Side-chain preferences of a nanobody modelled against a YolD-like protein

The surface that the nanobody covers on its target, a YolD-like family protein from Priestia, consists mostly of beta strands, together with a short stretch of loop. It mixes aromatic and aliphatic side chains with polar and charged ones. All structures and binding effects described here are computed predictions, and none has been measured.

The target sequence, which may be one domain of the protein, is: MEQINFILIEALHTNKQVYLTYYKKGQCITEKGFIQFVDFLGNLFVFIDEVFELKNKMRLSELIDVHFT

The starting nanobody, a VHH of 114 residues, is: QVQLVESGGGLVQAEGSLRLSCLVSGDILSTAAVGWYRQAPGKQREFVARINLEGKIAYADSVRGRFTISKDNSKKTLYLQMGSLQPEDTAVYYCRLKSSSDYWGQGTQVTVSS

This is the structural model for those sequences.
């Protein structure tokens, strides 16, 4: 979606925290984090989650929603 | 293959206590970030508590002061001690382990009656 892509790019450039909702292993999960990398052609993004402070590699196709906090 | 098995859920009266356990198959508990999440009917799964890779503990605001997370590496078990339970704590509780991969348990039901 165009809004999701816009927010991902803005979050990457500004290093502002976002809420991410994504689908994983049959469940929707919402987490706070920071976008570290986005590759639209490769269907990939990386975020650092607030909870564990770990890098998470995700497919863009798994991302349902993203909003600034 | 890593598996997480939660236990210790059940039905408890308001103001009661429960201890949840999460048994980790495999020798990765000591080197992973771990935590508990919960999901109430009709709601999204939410963070409850975690121990990060540095051993630092964090809690959701809604449970701080009432819940205590701990682990015992020799028993390969992650714990959640839940006290002063209220009906809004009713949920399926899941343990989560993050290392190079992201593992979830199947969950254990906690029901708090008034």
């Amino acid at each position: 979606m165009e809004q999701i892509n816009f927010i991902l790019i803005e979050a990457l450039h500004t290093n502002k925290q976002v809420y991410l909702t994504y689908y994983k292993k049959g469940q929707c999960i919402t987490e706070k984090g920071f976008i570290q990398f986005v590759d639209f052609l490769g269907n990939l993004f990386v975020f650092i989650d607030e909870v564990f402070e770990l890098k998470n590699k995700m497919r863009l196709s798994e991302l349902i929603d993203v909003h600034f906090t | 293959q890593v598996q997480l098995v939660e236990s210790g859920g059940g039905l408890v009266q308001a103001e009661g206590s429960l201890r949840l356990s999460c048994l980790v198959s495999g020798d990765i508990l000591s080197t992973a970030a771990v935590g508990w999440y919960r999901q109430a009917p009709g709601k999204q799964r939410e963070f409850v508590a975690r121990i990060n890779l540095e051993g630092k503990i964090a809690y959701a605001d809604s449970v701080r002061g009432r819940f205590t997370i701990s682990k015992d590496n020799s028993k390969k078990t992650l714990y959640l001690q839940m006290g002063s339970l209220q009906p809004e704590d009713t949920a399926v509780y899941y343990c989560r382990l993050k290392s190079s991969s992201d593992y979830w348990g199947q969950g254990t039901q906690v029901t708090v009656s008034s």

Residues are numbered sequentially along each chain, without an antibody numbering scheme. Each mutant is built on and compared with the best design so far, called the template. The first template is the starting nanobody, for which no reliable binding pose is predicted.

The first mutant changes leucine 53 to serine in CDR2 and lysine 98 to arginine in CDR3, and it scores below the template. One mutation trades a hydrophobic side chain for a small hydroxyl, while the other keeps a positive charge in a broader group. Neither design has a dependable pose, so contacts cannot explain the drop.

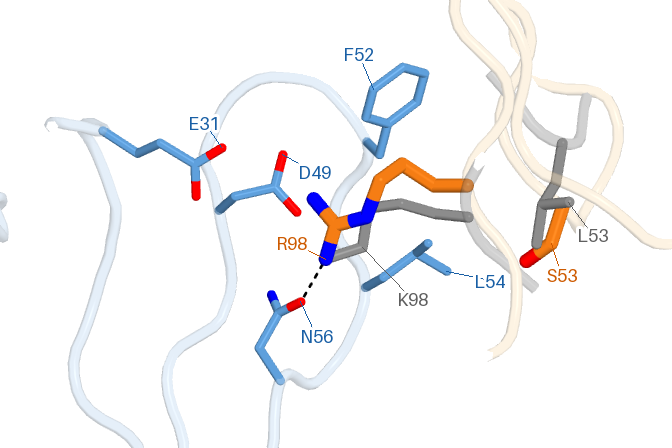
Leucine 53 to serine and lysine 98 to arginine, with old side chains in gray, new ones in orange and target residues, including Phe52, Leu54 and Asn56, in blue. Here and below, any dashes link polar atoms that lie close in one sampled model; the text follows the consensus of the predictions, so the two can differ.

Changing glycine 35 to leucine in CDR1 and arginine 50 to histidine in CDR2 lowers the predicted affinity. The pair adds bulk where there was no side chain and removes most of a positive charge. The placement on the target stays uncertain, and the two effects cannot be separated.

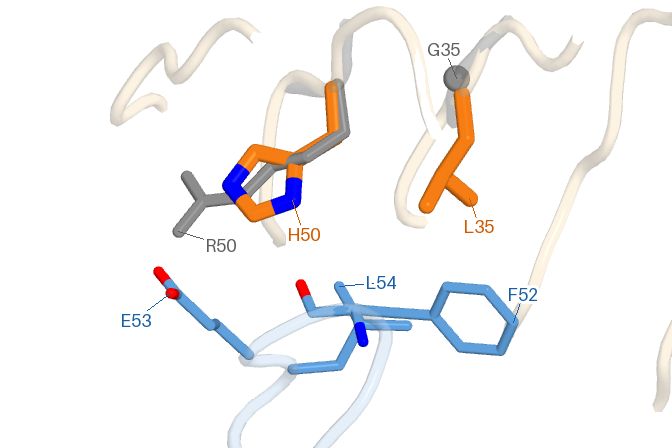
Glycine 35 to leucine and arginine 50 to histidine, with the old binder laid onto the new pose beside target Phe52, Glu53 and Leu54.

With alanine 33 to leucine and glycine 35 to alanine, both in CDR1, the nanobody is predicted to bind worse. The added hydrophobic bulk yields no settled pose, leaving no contacts to interpret.

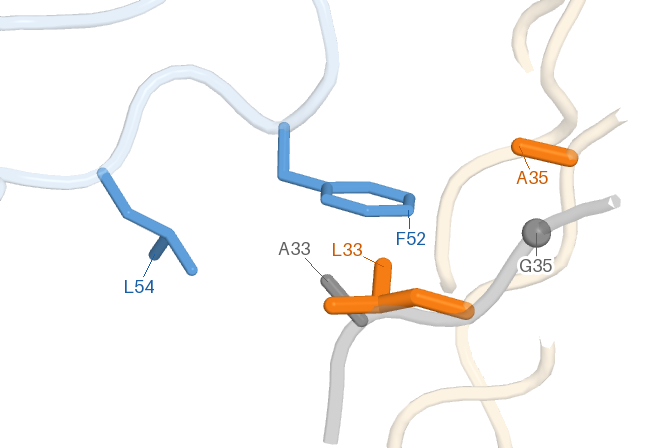
Alanine 33 to leucine and glycine 35 to alanine, shown with target Phe52 and Leu54.

Arginine 96 to lysine, a single mutation in CDR3, scores below the template. Lysine keeps the charge but offers fewer hydrogen-bond donors. Whether that matters here is unclear, since the complex remains undefined.

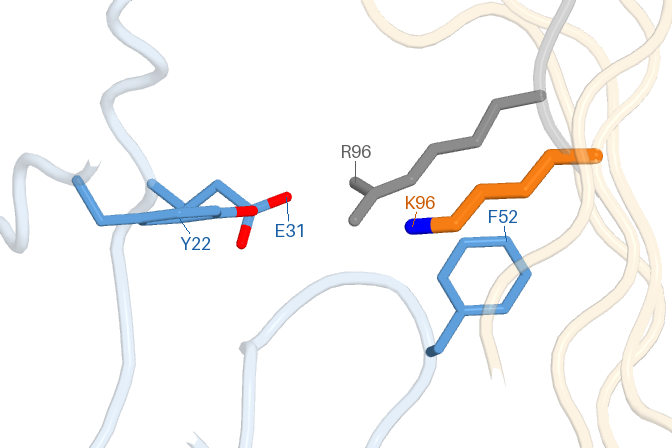
Arginine 96 to lysine, shown with target Tyr22, Glu31 and Phe52.

The same exchange in CDR2, arginine 50 to lysine, gives a lower predicted affinity. Again there is no trustworthy pose to account for it, and the starting nanobody remains the template.

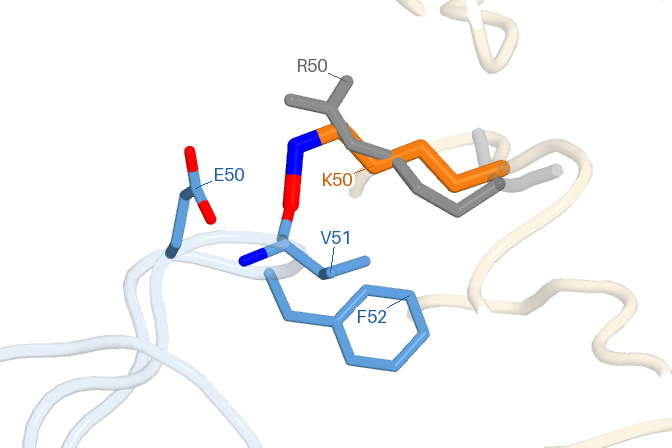
Arginine 50 to lysine, shown with target Glu50, Val51 and Phe52.

Arginine 50 to lysine combined with serine 101 to aspartate in CDR3 scores above the template. A well-defined pose now appears. The binder's Lys50 donates a hydrogen bond to the backbone of target Val51 and lies against Val51 and Phe52 in the target's loop, while the binder's Asp101 forms a salt bridge with target Lys24. Since Lys50 alone was unfavorable, the aspartate makes the difference in this background, plausibly by supplying a charge pair that serine cannot. Aspartate is not tested without the lysine. Both mutations are carried forward in the new template.

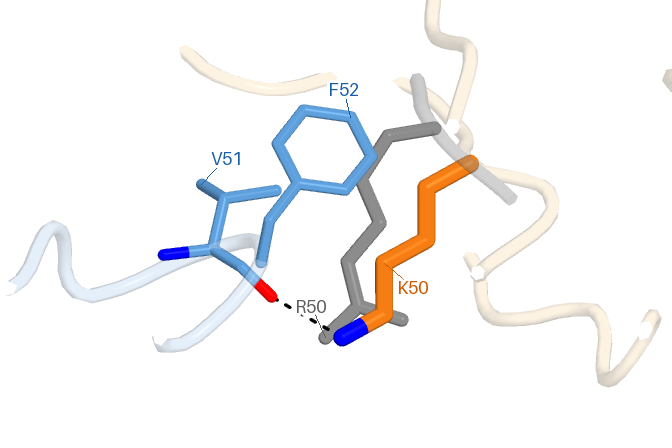
Arginine 50 to lysine, shown with target Val51 and Phe52.

Leucine 53 to phenylalanine is predicted to bind far worse. In the template, this CDR2 leucine rests against target Leu54, whereas the mutant has no reliable pose. Both side chains are hydrophobic, so the larger, rigid ring may simply fit the site poorly.

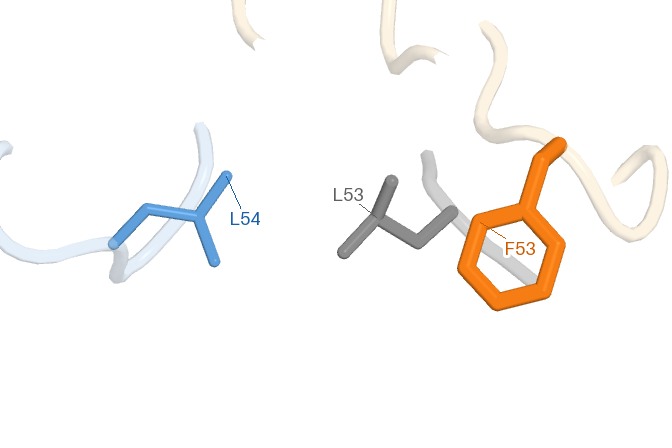
Leucine 53 to phenylalanine, with the mutant laid onto the template's pose beside target Leu54.

Predicted affinity is much lower for glycine 35 to serine together with aspartate 102 to glutamine in CDR3. The binder's Gly35 only grazes target Phe52, and its Asp102 sits close to the like charge of target Glu31. Removing that repulsion might be expected to help, yet the pose dissolves. Serine may crowd the target's ring, or glutamine may suit its site poorly; this mutant cannot distinguish the two.

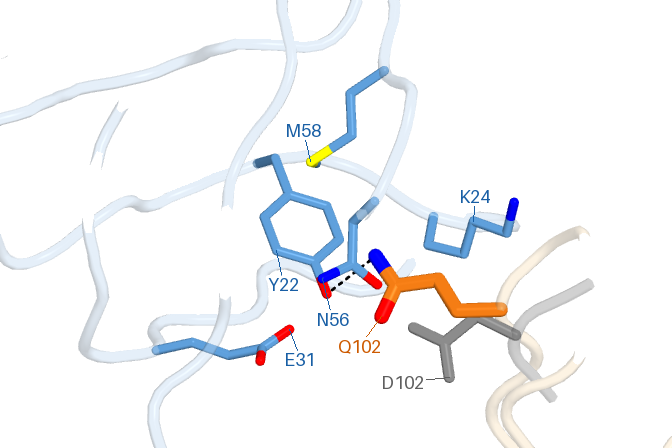
Aspartate 102 to glutamine, shown with target Tyr22, Lys24, Glu31, Asn56 and Met58.

A mutant carrying isoleucine 51 to tryptophan in CDR2 and aspartate 101 to tryptophan scores far below the template. The binder's Ile51 had only a marginal contact with target Phe52, but Asp101 made the salt bridge to target Lys24. The loss of a defined pose is consistent with a need for that bridge, although either bulky ring could also be disruptive.

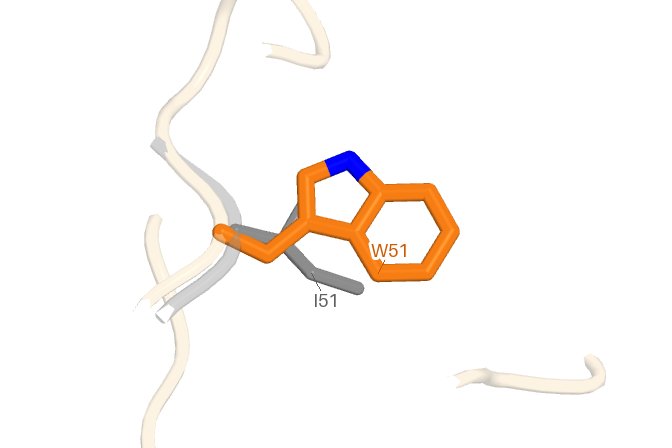
Isoleucine 51 to tryptophan, with the mutant laid onto the template's pose and no target residue near enough to be drawn.

On mutating leucine 53 to valine, predicted affinity falls sharply. The contact with target Leu54 gives way to an uncertain placement. Valine is shorter than leucine and branches nearer the backbone, so it may fail to reach its partner or may strain the loop. Together with the phenylalanine result, this suggests that hydrophobicity alone is insufficient here.

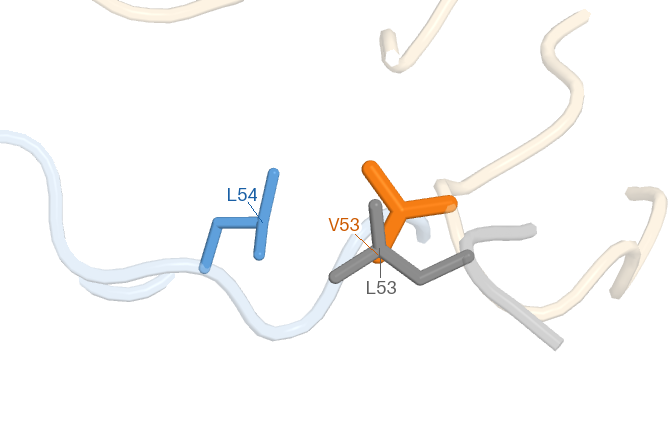
Leucine 53 to valine, shown with target Leu54.

Arginine 96 to lysine paired with lysine 98 to asparagine is predicted to bind much worse. In the template, the binder's Arg96 forms a salt bridge with target Glu31, and its Lys98 lies along target Phe52 and Leu54 while hydrogen bonding to Asn56. The mutant has no credible pose. Asparagine lacks the long aliphatic stem that lets lysine cover hydrophobic neighbors, which may contribute, but the change at position 96 could share the responsibility.

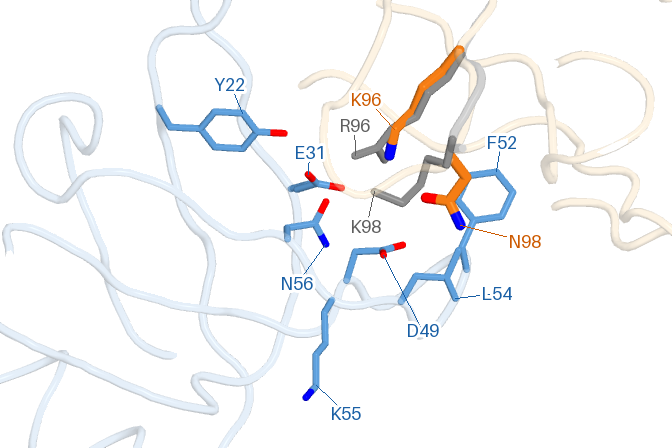
Arginine 96 to lysine and lysine 98 to asparagine, with the mutant laid onto the template's pose beside target Glu31, Phe52, Leu54 and Asn56.

Tyrosine 103 to alanine, in CDR3, scores far below the template. The tyrosine has no persistent contact with the target, so the interface does not explain why the pose is lost. Its ring may support the conformation of the binder's own loop.

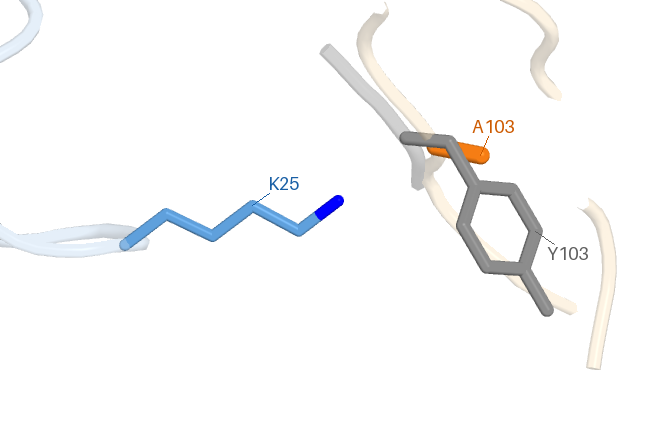
Tyrosine 103 to alanine, shown with target Lys25.

With aspartate 102 to phenylalanine, predicted affinity is far higher. A carboxylate that lay near target Glu31 is replaced by a ring that nestles among target Tyr22, Lys24, Asn56 and Met58, and the residue's backbone hydrogen bonds to Lys24. The gain probably combines relief of repulsion with the covering of a patch formed by aromatic and long, flexible side chains.

Neighboring contacts shift as well. The binder's Trp104 gains a hydrogen bond to target Tyr22, and its Arg96 now leans on target Phe52. The binder's Lys98 leaves that ring and exchanges its hydrogen bond to target Asn56 for one to the backbone of Lys55. This mutant becomes the template.

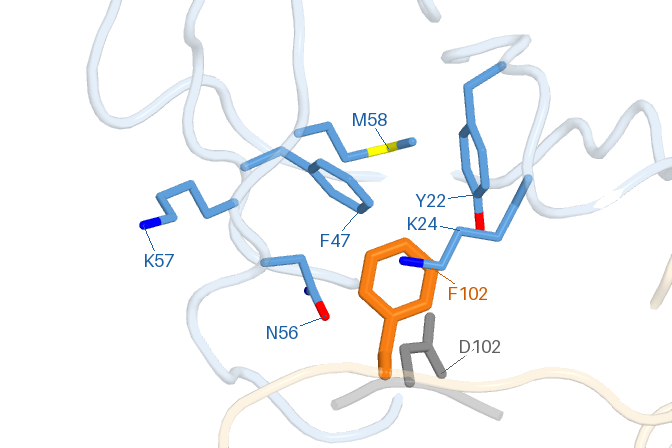
Aspartate 102 to phenylalanine, shown with target Tyr22, Lys24, Asn56 and Met58.

Asparagine 52 to methionine in CDR2, made together with arginine 96 to lysine, is predicted to bind better. The binder's Asn52 had no lasting target contact, whereas Met52 lies against target Phe52, a natural partner for its flexible, nonpolar chain. Lys96 keeps the arginine's salt bridge to target Glu31 and its contact with that same ring. Elsewhere, the binder's Lys98 returns to target Phe52 and its Trp104 settles against target Glu31. Methionine is an appealing explanation, since Lys96 appeared earlier only in lower-scoring mutants, but neither mutation is isolated on this template. Both are carried forward.

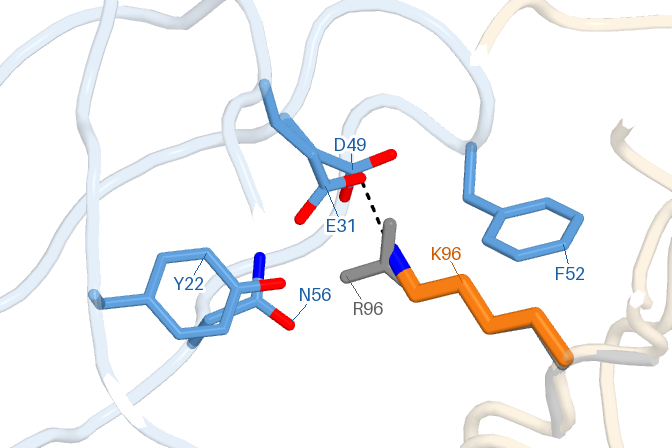
Arginine 96 to lysine, shown with target Tyr22, Glu31 and Phe52.

Phenylalanine 102 to serine is predicted to bind far worse. Serine makes a hydrogen bond to target Asn56, but the packing among target Tyr22, Lys24, Asn56 and Met58 disappears, along with the backbone bond to Lys24. Because serine is also uncharged, the result suggests that phenylalanine does more than remove a repulsion, and that filling the site matters.

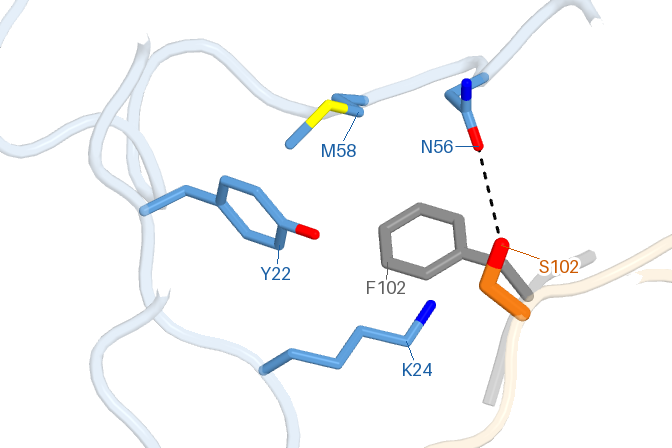
Phenylalanine 102 to serine, shown with target Tyr22, Lys24, Asn56 and Met58.

Valine 34 to isoleucine in CDR1, with leucine 53 to glutamate, leaves predicted affinity about the same. Isoleucine brushes target Phe52 as lightly as valine did, and glutamate keeps the contact with target Leu54, presumably through its methylene groups. Like leucine, glutamate is not aromatic and is unbranched at its beta carbon, so shape may count for more than polarity here. The template is retained without either mutation.

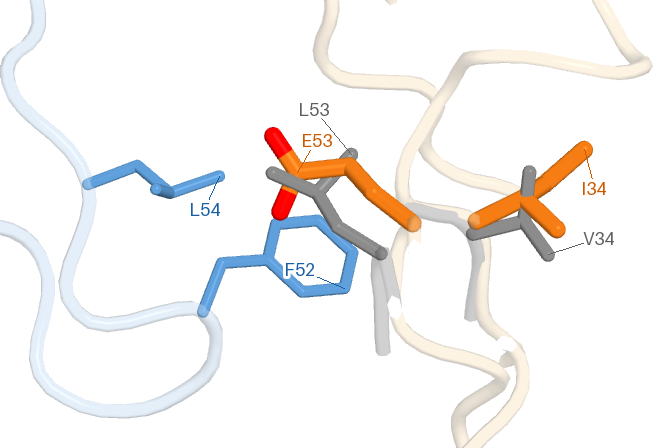
Valine 34 to isoleucine and leucine 53 to glutamate, shown with target Phe52 and Leu54.

The combination of lysine 50 to isoleucine and leucine 53 to tyrosine scores far below the template. No dependable pose remains. Isoleucine cannot make the lysine's hydrogen bond to the backbone of target Val51, and tyrosine places a ring by target Leu54, where phenylalanine was unfavorable. Either could account for the loss.

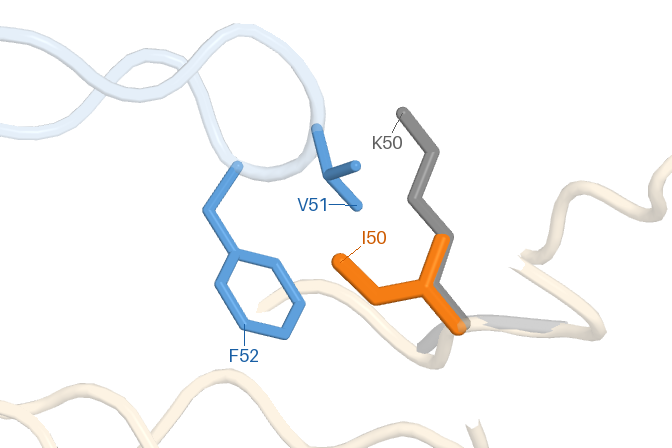
Lysine 50 to isoleucine, with the mutant laid onto the template's pose beside target Val51 and Phe52.

The best design overall is therefore the template carrying Lys50, Met52, Lys96, Asp101 and Phe102. It is predicted to bind far better than the starting nanobody, and its interface is modelled with confidence.

Its sequence is: QVQLVESGGGLVQAEGSLRLSCLVSGDILSTAAVGWYRQAPGKQREFVAKIMLEGKIAYADSVRGRFTISKDNSKKTLYLQMGSLQPEDTAVYYCKLKSSDFYWGQGTQVTVSS

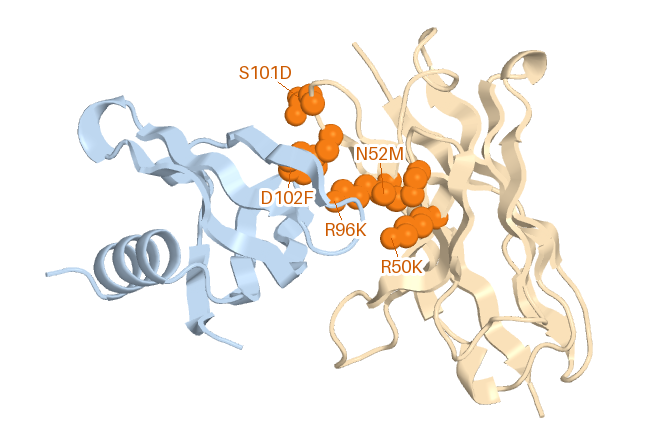
The whole final complex, with the target in pale blue, the binder in pale orange and side chains that differ from the start as orange spheres.

Against this target, the predictions favor a binder that engages both the strands and the adjoining loop. On the strands, the clearest preference is for a large hydrophobic side chain at binder position 102, where phenylalanine covers the patch around target Tyr22 and Met58. Complementary charges flank it, with an acid at position 101 for target Lys24 and a base at position 96 for target Glu31. Unmutated framework residues extend this contact: the binder's Trp104 meets target Tyr22, Ile29 and Glu31, its Gln44 touches target Thr30, and its Arg45 and Gly105 hydrogen bond to target Gln27.

Around the loop, the predictions favor nonpolar surface, including the stems of long charged side chains. Target Phe52 is surrounded by the binder's Ala33, Lys50, Met52, Lys96 and Lys98, and target Val51 by its Tyr37, Phe47 and Lys50. Lysines 50 and 98 also reach the target's backbone with hydrogen bonds, while position 53 meets target Leu54 with leucine or, apparently, glutamate.

The predictions argue against an acidic or small polar residue at binder position 102, a ring or valine at position 53, and trimming Tyr103 to alanine. Enlarging Gly35, replacing Asp101 or shortening Lys50 or Lys98 also appears unfavorable, though that evidence comes only from paired mutations.